A binder for this site on tetrapod gamma-glutamylcyclotransferase faced a mixed chemical problem. Greasy side chains lay among charged groups and loop backbone, so covering the nonpolar surface risked shutting polar atoms away from water without a partner. Nothing was measured in a laboratory: every structure and outcome below was computed.

Target sequence: MEDSGCEDLRSREAESFLYFAYGSNLLTERIHLRNPSAAFFCVARLQDFKLDFGNFKGKTSETWHGGIATIFQSPGDEVWGVVWKMNKSNLSSLDKQEGVKSGTYVPIEVNVYTQEGKKITCRSYQMKNYESAPPSPQYKKMEKRAHCLSKSGKPLPQTQEKHVG

Starting binder: EEEEEEEEEEIMKKLEEIAKEDDDEFVEEFLEVLRLILRAMIRHGGEGSEELPEHVIRIFAQLLSNKNGDAFIV

Structure prediction before any mutation:
């Protein structure tokens, strides 16, 4: 029987999944370190969630010198990120990278919206058992600089200094 | 307020100023992704024309403070 169209759709869904990233895996360079086949899919919005930073409860973070990113349900808020198309053969590796066995992050399924308003279902990860934590000193420094520029802004001097014409 | 491009450029200039202290390829890729996210945020909400969106600032700060990339990050 000729189900090539259905076979293609079924084969494509069976071979890949969508992954919503909101932290360092926003960067191709970072996600490709351990997921070289990850393919950029789109920018997307996760509705009714909010970004936070924290330390995994019960353990001092040995890999980070400050809080790490997570998301939590927060009506009215939103989190923007990047959706990657991943091979399903990489699913267990991605879970391992996110510390699923140790319980640092748990996999979740979320619906995100593209710029065009299309709803797509993605795998993502959430650190639920955490305590909100002060950011690293470097993070606070960068946050303060960005906040000050937002409120009282200065011109960007870099373009004037580089007279490379 | 009709020009979303002007709002985007203004915010990106501020982010570039903050990132200028680290002049490497990582920072440039990072700014490119932030531009895409910022553009989408401006088109969707129309908010933040006067300030950097707090969400973007927090992502930016997190990535800059952890450039070595040796941790599990979502």
């Amino acid at each position: 029987m000729e189900d090539s169209g259905c076979e293609d759709l079924r084969s494509r869904e069976a071979e890949s999944f969508l992954y919503f990233a909101y932290g360092s895996n926003l960067l191709t360079e970072r996600i490709h370190l351990r997921n070289p086949s990850a393919a950029f899919f789109c920018v997307a919005r996760l509705q009714d969630f909010k970004l936070d930073f924290g330390n995994f409860k019960g353990k001092t973070s040995e890999t980070w010198h400050g809080g790490i990113a997570t998301i939590f349900q927060s009506p009215g808020d939103e989190v923007w990120g990047v959706v990657w198309k991943m091979n399903k053969s990489n699913l267990s590796s991605l879970d391992k990278q996110e510390g699923v066995k140790s319980g640092t992050y748990v996999p979740i399924e979320v619906n995100v919206y593209t710029q065009e308003g299309k709803k797509i279902t993605c795998r993502s990860y959430q650190m639920k058992n955490y305590e909100s934590a002060p950011p690293s000193p470097q993070y606070k420094k960068m946050e303060k600089r960005a906040h000050c520029l937002s409120k009282s802004g200065k011109p960007l001097p870099q373009t004037q200094e580089k007279h490379v014409g | 307020e009709e020009e979303e491009e002007e709002e985007e450029e203004e915010i990106m200039k501020k982010l570039e100023e903050i990132a200028k202290e680290d002049d490497d390829e990582f920072v440039e890729e990072f700014l490119e992704v932030l531009r895409l996210i910022l553009r989408a945020m401006i088109r969707h909400g129309g908010e933040g024309s006067e300030e950097l969106p707090e969400h973007v600032i927090r992502i930016f700060a997190q990535l800059l403070s952890n450039k070595n990339g040796d941790a599990f990050i979502v």

The 74-residue binder had three helices and a C-terminal tail. Each round applied several swaps to the current lead, initially the starting binder, and was compared with it. Residues are the binder's unless marked as the target's.

## Round 1

In helix 3, Leu52 went to Lys, His55 to Phe and Gln62 to Gly. Leu52 had touched target Ala146, Gln62 target Phe53, and His55 target Leu51, Val79 and Trp80, hydrogen-bonding to the Trp80 backbone.

Computed binding went up, and this became the current lead. Phe55 kept the nonpolar neighbors without the hydrogen bond, suggesting that a greasy ring suited them. Lys52 had no lasting partner and Gly62 only grazed the target. No swap could be credited individually.

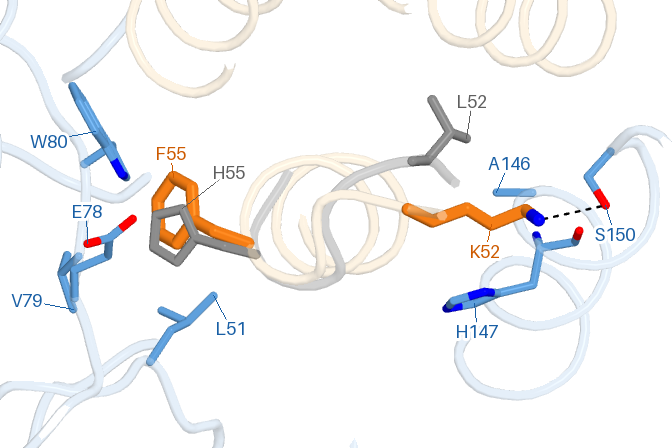
His55 to Phe and Leu52 to Lys near target Leu51, Val79, Trp80 and Ala146, with old side chains gray, new ones orange and target residues blue. The close-ups each come from a single predicted structure, whose polar contacts are dashed; some don't hold up in repeat predictions, and the text doesn't count them.

## Round 2

The swaps were Glu29 to Arg in helix 2, Arg58 to Ala in helix 3 and Val74 to Glu at the C-terminus. Glu29 had faced target Glu29. Arg58 had bonded to target Asp52 and the target Leu51 backbone. Val74 had nestled against target Tyr22, Ala69 and Tyr105, with backbone hydrogen bonds to target Tyr22 and Gly23.

The variant was a poorer predicted binder and was dropped. Arg29 gained a salt bridge, but Ala58 lost the polar links, and Glu74 gave up the backbone pairing while approaching the acidic target Glu98. Those costs probably outweighed the gain.

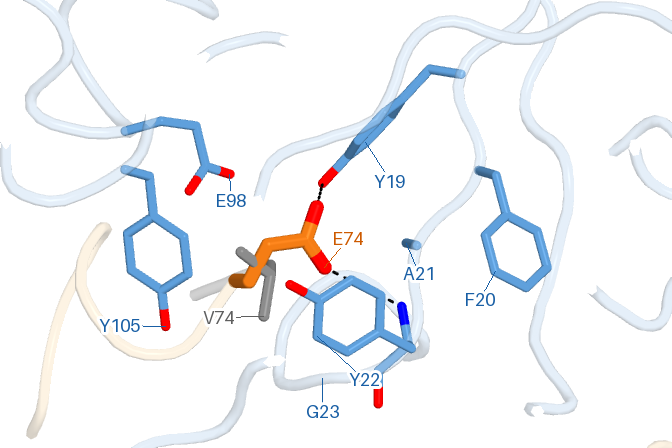
Val74 to Glu among target Tyr22, Gly23, Glu98 and Tyr105.

## Round 3

Ala40 to Gly and Met41 to Trp changed helix 2 where it met target Trp80. Ala61 to Asp changed a helix 3 residue lying against target Tyr139, Met142 and Glu143.

The set was predicted to be very harmful and was discarded. The model could not place the binder reliably, leaving no contacts to read. Acid beside target Glu143, crowding by tryptophan and helix loosening by glycine were all plausible causes.

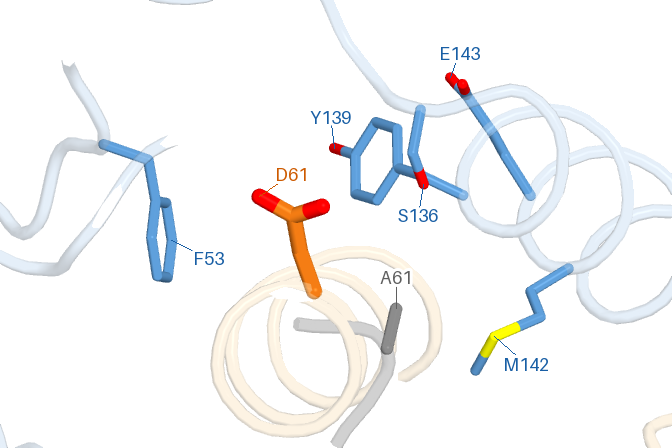
Ala61 to Asp beside target Tyr139, Met142 and Glu143.

## Round 4

In the tail, Gly69 became Lys and Ala71 became Ser. Gly69 had brushed target Arg30, and Ala71 the target loop from His65 to Ile68.

The pair was predicted to be harmless, and the current lead stayed. Neither new residue engaged the target consistently, so these positions probably contributed little.

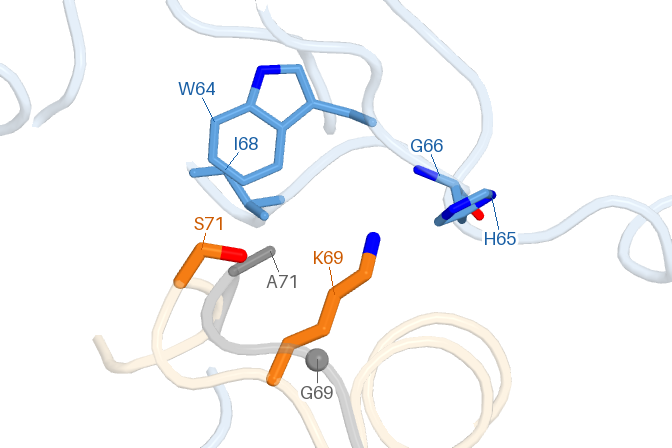
Ala71 to Ser and Gly69 to Lys near target Trp64, His65 and Ile68, with the old binder overlaid on the new pose.

## Round 5

This round combined Val33 to Ala in helix 2, Phe55 to Ile and, in the tail, Lys67 to Gln. Val33 had rested on target Leu26 and Leu27, Phe55 had covered target Leu51, Val79 and Trp80, and Lys67 had skimmed target Arg30.

By the model, the variant was less likely to bind, and it was set aside. The binder moved, Ala33 hardly reached its leucines and Ile55 lost its patch, while Gln67 behaved like lysine. Lost nonpolar coverage was the likely cause.

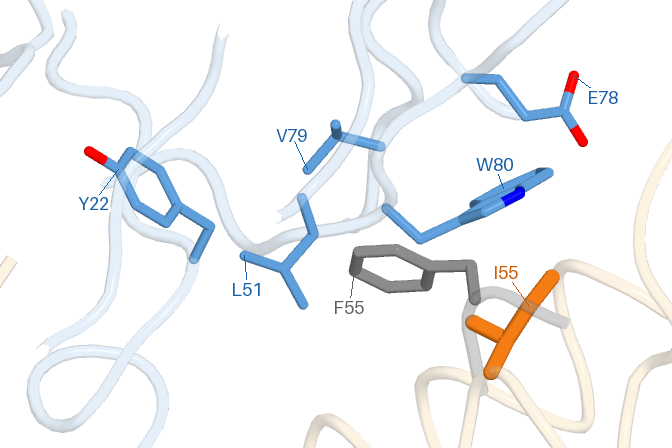
Phe55 to Ile beside target Leu51, Val79 and Trp80.

## Round 6

Ile18 went to Lys in helix 1, Val33 to Glu, and Phe72 to Tyr in the tail. Ile18 had touched target Arg145 and Ala146, Val33 target Leu26 and Leu27, and Phe72 target Phe53 and Ile68.

Computed binding fell sharply, and the swaps were abandoned. No trustworthy complex emerged. Lysine near an arginine, or a carboxylate against leucines, could have been responsible, and the tyrosine could not be judged separately.

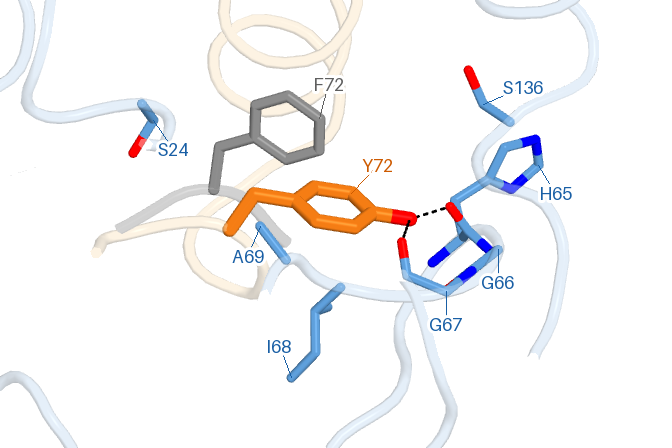
Phe72 to Tyr near target Ser24, Gly67 and Ile68.

## Round 7

Ile18 to Trp and Val33 to Leu enlarged the side chains facing target Arg145 and Leu26, respectively. Arg58 to Gln replaced the partner of target Leu51 and Asp52.

The result, a much poorer predicted binder, was rejected. The binder sat differently: Trp18 reached target Leu149, Leu33 traded target Leu27 for Val82, and Gln58 lost arginine's polar bonds. Extra bulk and a missing anchor may both have disturbed the fit.

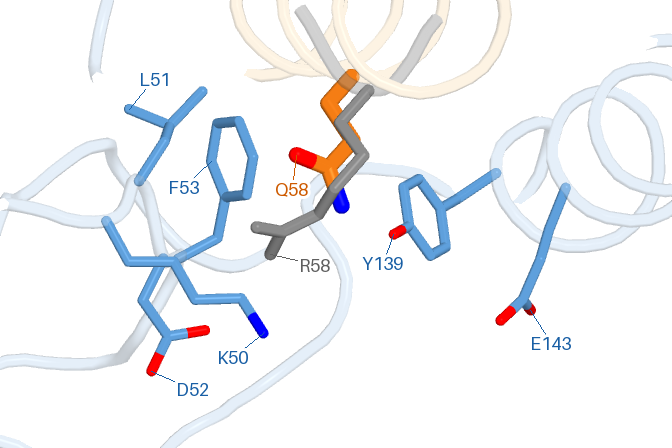
Arg58 to Gln near target Leu51, Asp52 and Phe53.

## Round 8

Glu21, in the loop after helix 1, became Gln, and Leu64 in helix 3 became His. Glu21 had formed a salt bridge with target Arg145, and Leu64 had leaned on target Met142.

This pair was predicted to be harmful and was not kept. Gln21 hydrogen-bonded to the arginine instead, and His64 still met the methionine. A more polar group against methionine might have been costly, but these modest changes did not settle the cause.

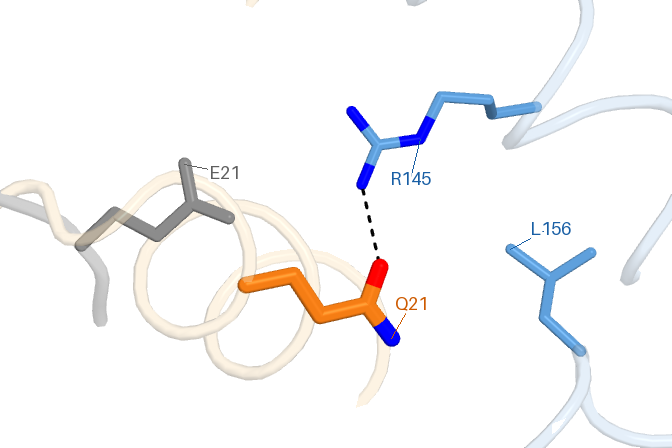
Glu21 to Gln beside target Arg145, with the old binder overlaid on the new pose.

## Round 9

Helix 3 received Gly62 to Asp, Leu63 to Ser and Leu64 to Val. Gly62 had lain lightly by target Phe53 and Tyr139, Leu63 against target Gly23 and Ser24, and Leu64 against target Met142.

The model rated this variant far less likely to bind, so the current lead stood. Asp62 pressed on target Phe53, Ser63 largely withdrew and Val64 kept its partner. The binder also shifted, and Arg58 lost its backbone hydrogen bond. Charge against an aromatic ring and reduced nonpolar contact probably contributed.

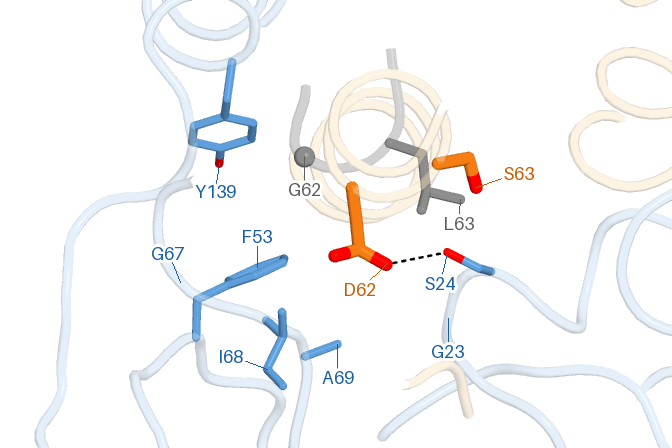
Gly62 to Asp and Leu63 to Ser near target Gly23, Ser24 and Phe53.

## Round 10

Glu21 to Asn altered the salt-bridge partner of target Arg145. Ile73 to Arg altered a tail residue that had touched target Glu98 and Tyr105.

The swaps were predicted to be helpful, and both entered the current lead. Arg73 paired its backbone with those of target Ser24 and Asn25 and hydrogen-bonded to target Glu98, despite approaching the positive target Arg34. A better-seated tail was a plausible explanation. Asn21 scarcely met target Arg145, which paired with binder Glu17 instead, so the original bridge appeared dispensable.

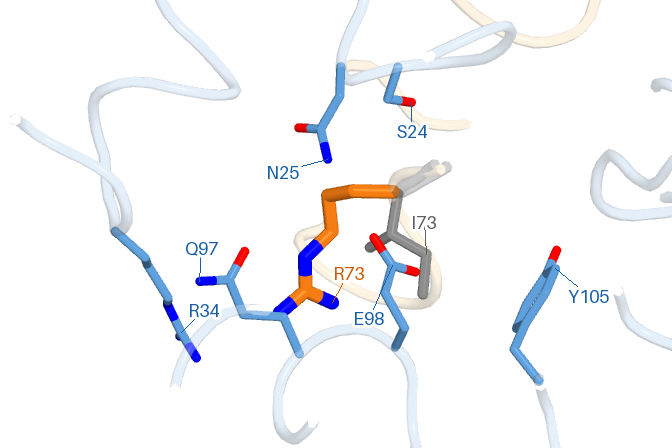
Ile73 to Arg among target Ser24, Asn25, Arg34 and Glu98.

## Round 11

Ile18, now against target Met142, went to Met. Phe26, in helix 2 beside target Glu29, went to Tyr.

Computed binding held level, and neither swap was adopted. Met18 kept the same partner and Tyr26 added target Arg30. Both swaps were conservative, which probably explained the tolerance.

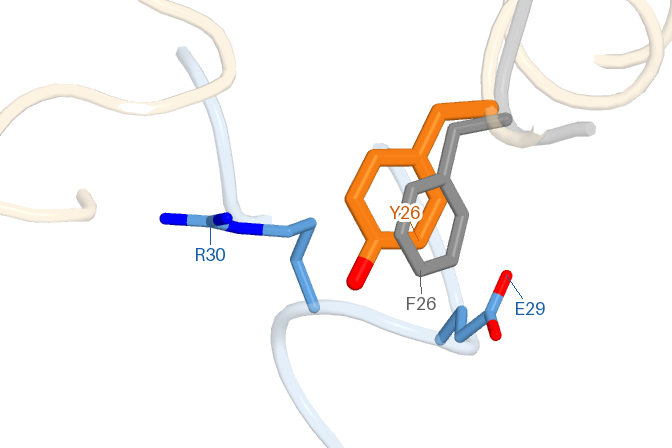
Phe26 to Tyr beside target Glu29 and Arg30.

## Round 12

The swaps were Lys14 to His in helix 1, Leu63 to Val and Phe72 to Met. Lys14 had touched target Ala146, Leu63 target Ser24, and Phe72 target Trp64, Ile68, Thr104 and Tyr105.

The variant was an equivalent predicted binder and did not replace the current lead. His14 met target Leu149, and Val63 lay against target Gly23 and Ser24. Met72 abandoned the ring's contacts, suggesting that they were less important than they looked.

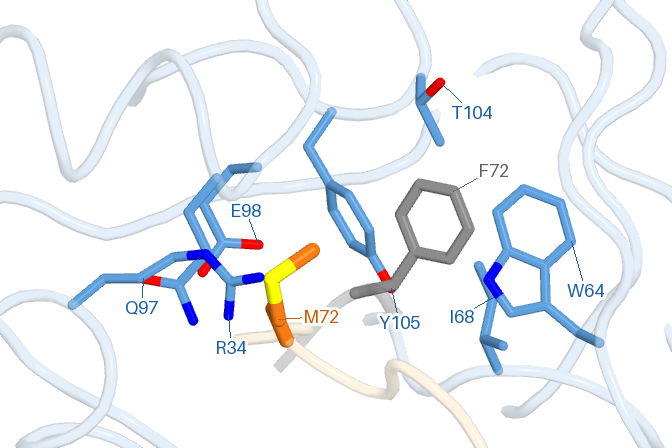
Phe72 to Met near target Trp64, Ile68, Thr104 and Tyr105.

## Round 13

Phe30 to Leu changed a helix 2 contact with target Leu27. Glu51 to Ser, before helix 3, and Ala71 to Ser changed loop residues without regular target partners.

By the model, this design was more likely to bind, and it became the current lead. Leu30 retained target Leu27, and Phe26 settled against target Leu27 and Arg30, perhaps using the freed space. Ser51 grazed target Ser150. Ser71 remained unengaged, as in round 4, making it the least likely contributor.

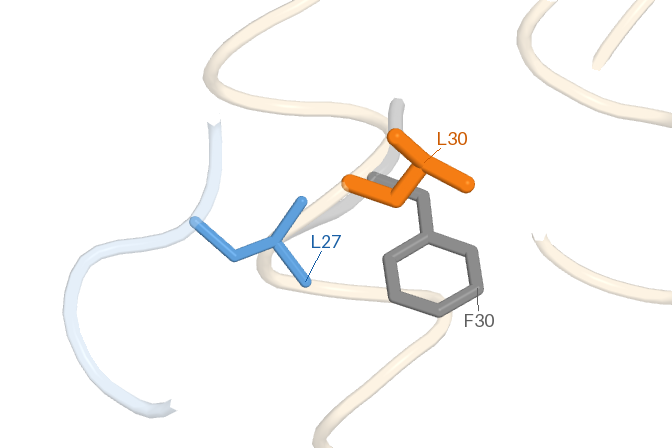
Phe30 to Leu beside target Leu27.

## Round 14

Leu36 in helix 2 became Ile, while Arg58 and Leu63 each became Phe. Leu36 had touched target Val43, Arg58 had hydrogen-bonded to the target Leu51 backbone, and Leu63 had covered target Gly23 and Ser24.

Computed binding went down, and the set was dropped. Ile36 loosened its contact, while Phe58 spread to target Phe53, Pro135 and Tyr139 and Phe63 reached target Leu27. Broader contact apparently did not compensate for the lost hydrogen bond or possible crowding.

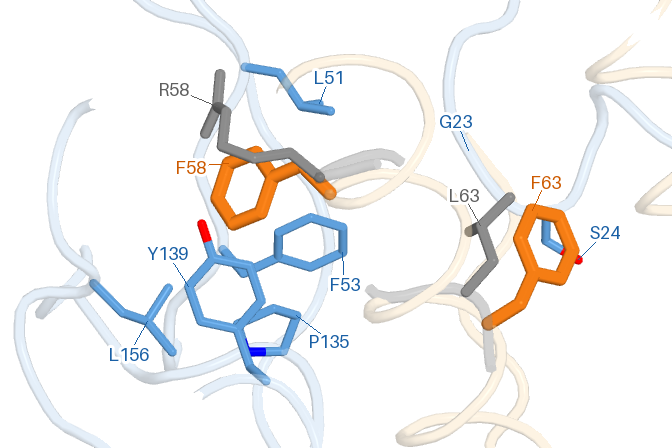
Arg58 to Phe and Leu63 to Phe near target Gly23, Ser24, Leu51 and Tyr139.

## Round 15

This round tried Lys14 to Pro, Leu36 to Gln and, in the tail, Asp70 to Arg. Lys14 had brushed target Leu149, Leu36 had met target Val43, and Asp70 had lacked a fixed partner.

The combination was predicted to be harmless but was not carried forward. Pro14 and Gln36 touched the same partners, and Arg70 formed a salt bridge with target Glu62. That bridge brought no net gain, perhaps because water competed for it.

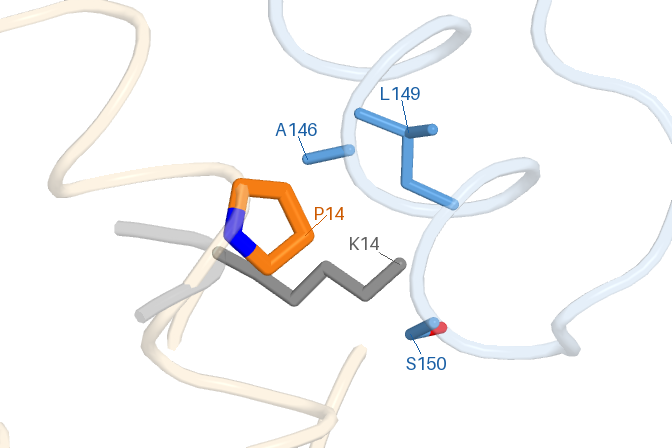
Lys14 to Pro near target Ala146, Leu149 and Ser150.

## Round 16

Two loop residues were swapped, Gly46 to Pro after helix 2 and Lys67 to Pro. Gly46 had skimmed target Glu78, and the Lys67 backbone had hydrogen-bonded to target Arg30.

A poorer predicted binder resulted, leaving the current lead in place. Pro46 met target Arg45 and Glu78, but His44 left target Arg45 and Trp80, and Pro67 lost its hydrogen bond. Proline's rigidity probably reshaped these loops.

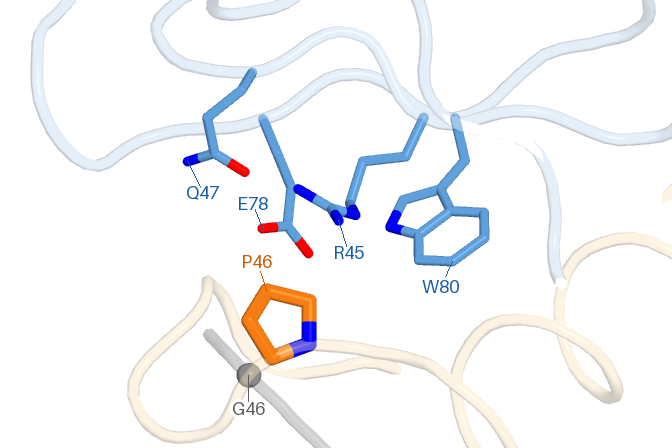
Gly46 to Pro near target Arg45, Glu78 and Trp80.

## Round 17

Phe55 and Arg58 each went to Trp, and Val74 went to Leu. Phe55 had covered target Leu51, Val79 and Trp80, Arg58 had bonded to the target Leu51 backbone, and Val74 had paired with the backbone of target Tyr22 and Gly23.

The trio was predicted to be severely harmful and was discarded. Trp55 made only glancing contact, Trp58 gained neighbors but lost the hydrogen bond, and Leu74 lost its backbone pairing and target Tyr105. The larger residues probably fitted these sites poorly.

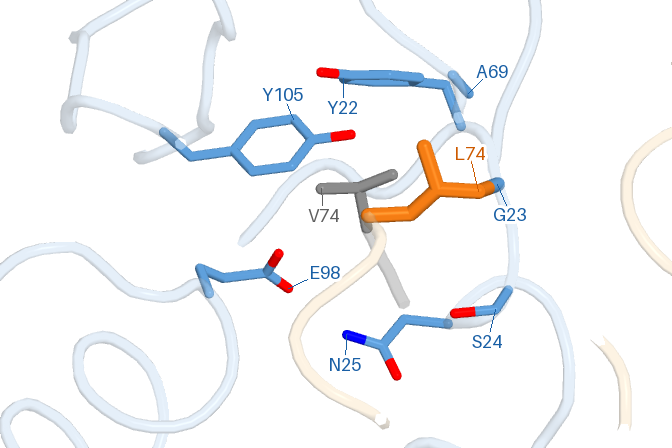
Val74 to Leu among target Tyr22, Gly23, Ala69 and Tyr105.

## Round 18

The swaps were Leu30 to Tyr, Ser49 to Met in the loop before helix 3, and Arg58 to Val. Leu30 had touched target Leu27, while Ser49 had hydrogen-bonded to target Asp77 and Arg58 to the target Leu51 backbone.

Computed binding declined, and the swaps were not kept. The binder repositioned, with Tyr30 still on target Leu27, Met49 disengaged and Val58 against target Tyr139. The lost hydrogen bonds were a likely cause.

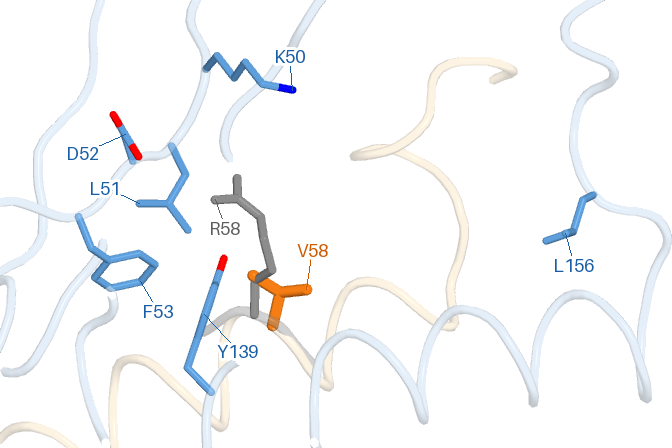
Arg58 to Val near target Leu51, Asp52 and Tyr139.

## What the predictions favored

The best design came from round 13 and was a far better predicted binder than the start, with a confidently modelled interface. It carried Glu21 to Asn, Phe30 to Leu, Glu51 to Ser, Leu52 to Lys, His55 to Phe, Gln62 to Gly, Ala71 to Ser and Ile73 to Arg.

Final binder: EEEEEEEEEEIMKKLEEIAKNDDDEFVEELLEVLRLILRAMIRHGGEGSESKPEFVIRIFAGLLSNKNGDSFRV

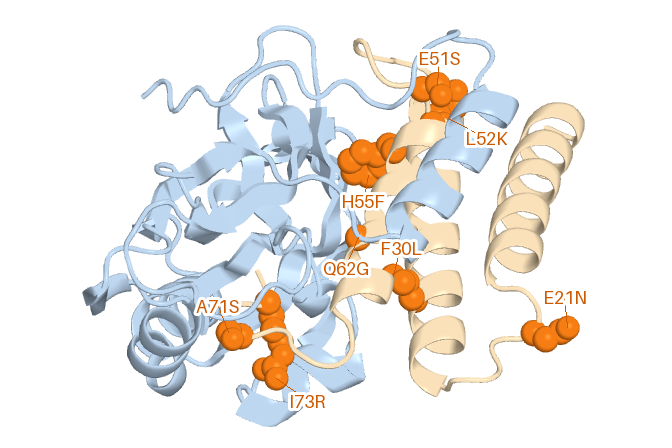
The final complex, with the target pale blue, the binder pale orange and side chains differing from the start as orange spheres.

Because swaps came in groups, each positional preference remained an inference. The predictions favored well-fitted nonpolar residues: Phe55 on target Leu51, Val79 and Trp80, Leu30 and Val33 on target Leu27 and Leu26, and leucine or valine at 63. Ile37, Ala40, Met41 and His44 also covered target Trp80, while small residues at 61 and 62 persisted.

They also favored hydrogen bonds to the target backbone, from Arg58 to target Leu51 and from the main chain of Arg73 and Val74 to target residues 22 to 24. Every variant that replaced Arg58, Val33, Phe55 or Val74 was a poorer predicted binder, whereas positions 14 and 69 to 71 were permissive. The predictions argued against acids at 33, 61, 62 or 74, extra bulk at 33, 55 or 74, paired prolines at 46 and 67, and trading arginine's hydrogen bond at 58 for broader nonpolar contact.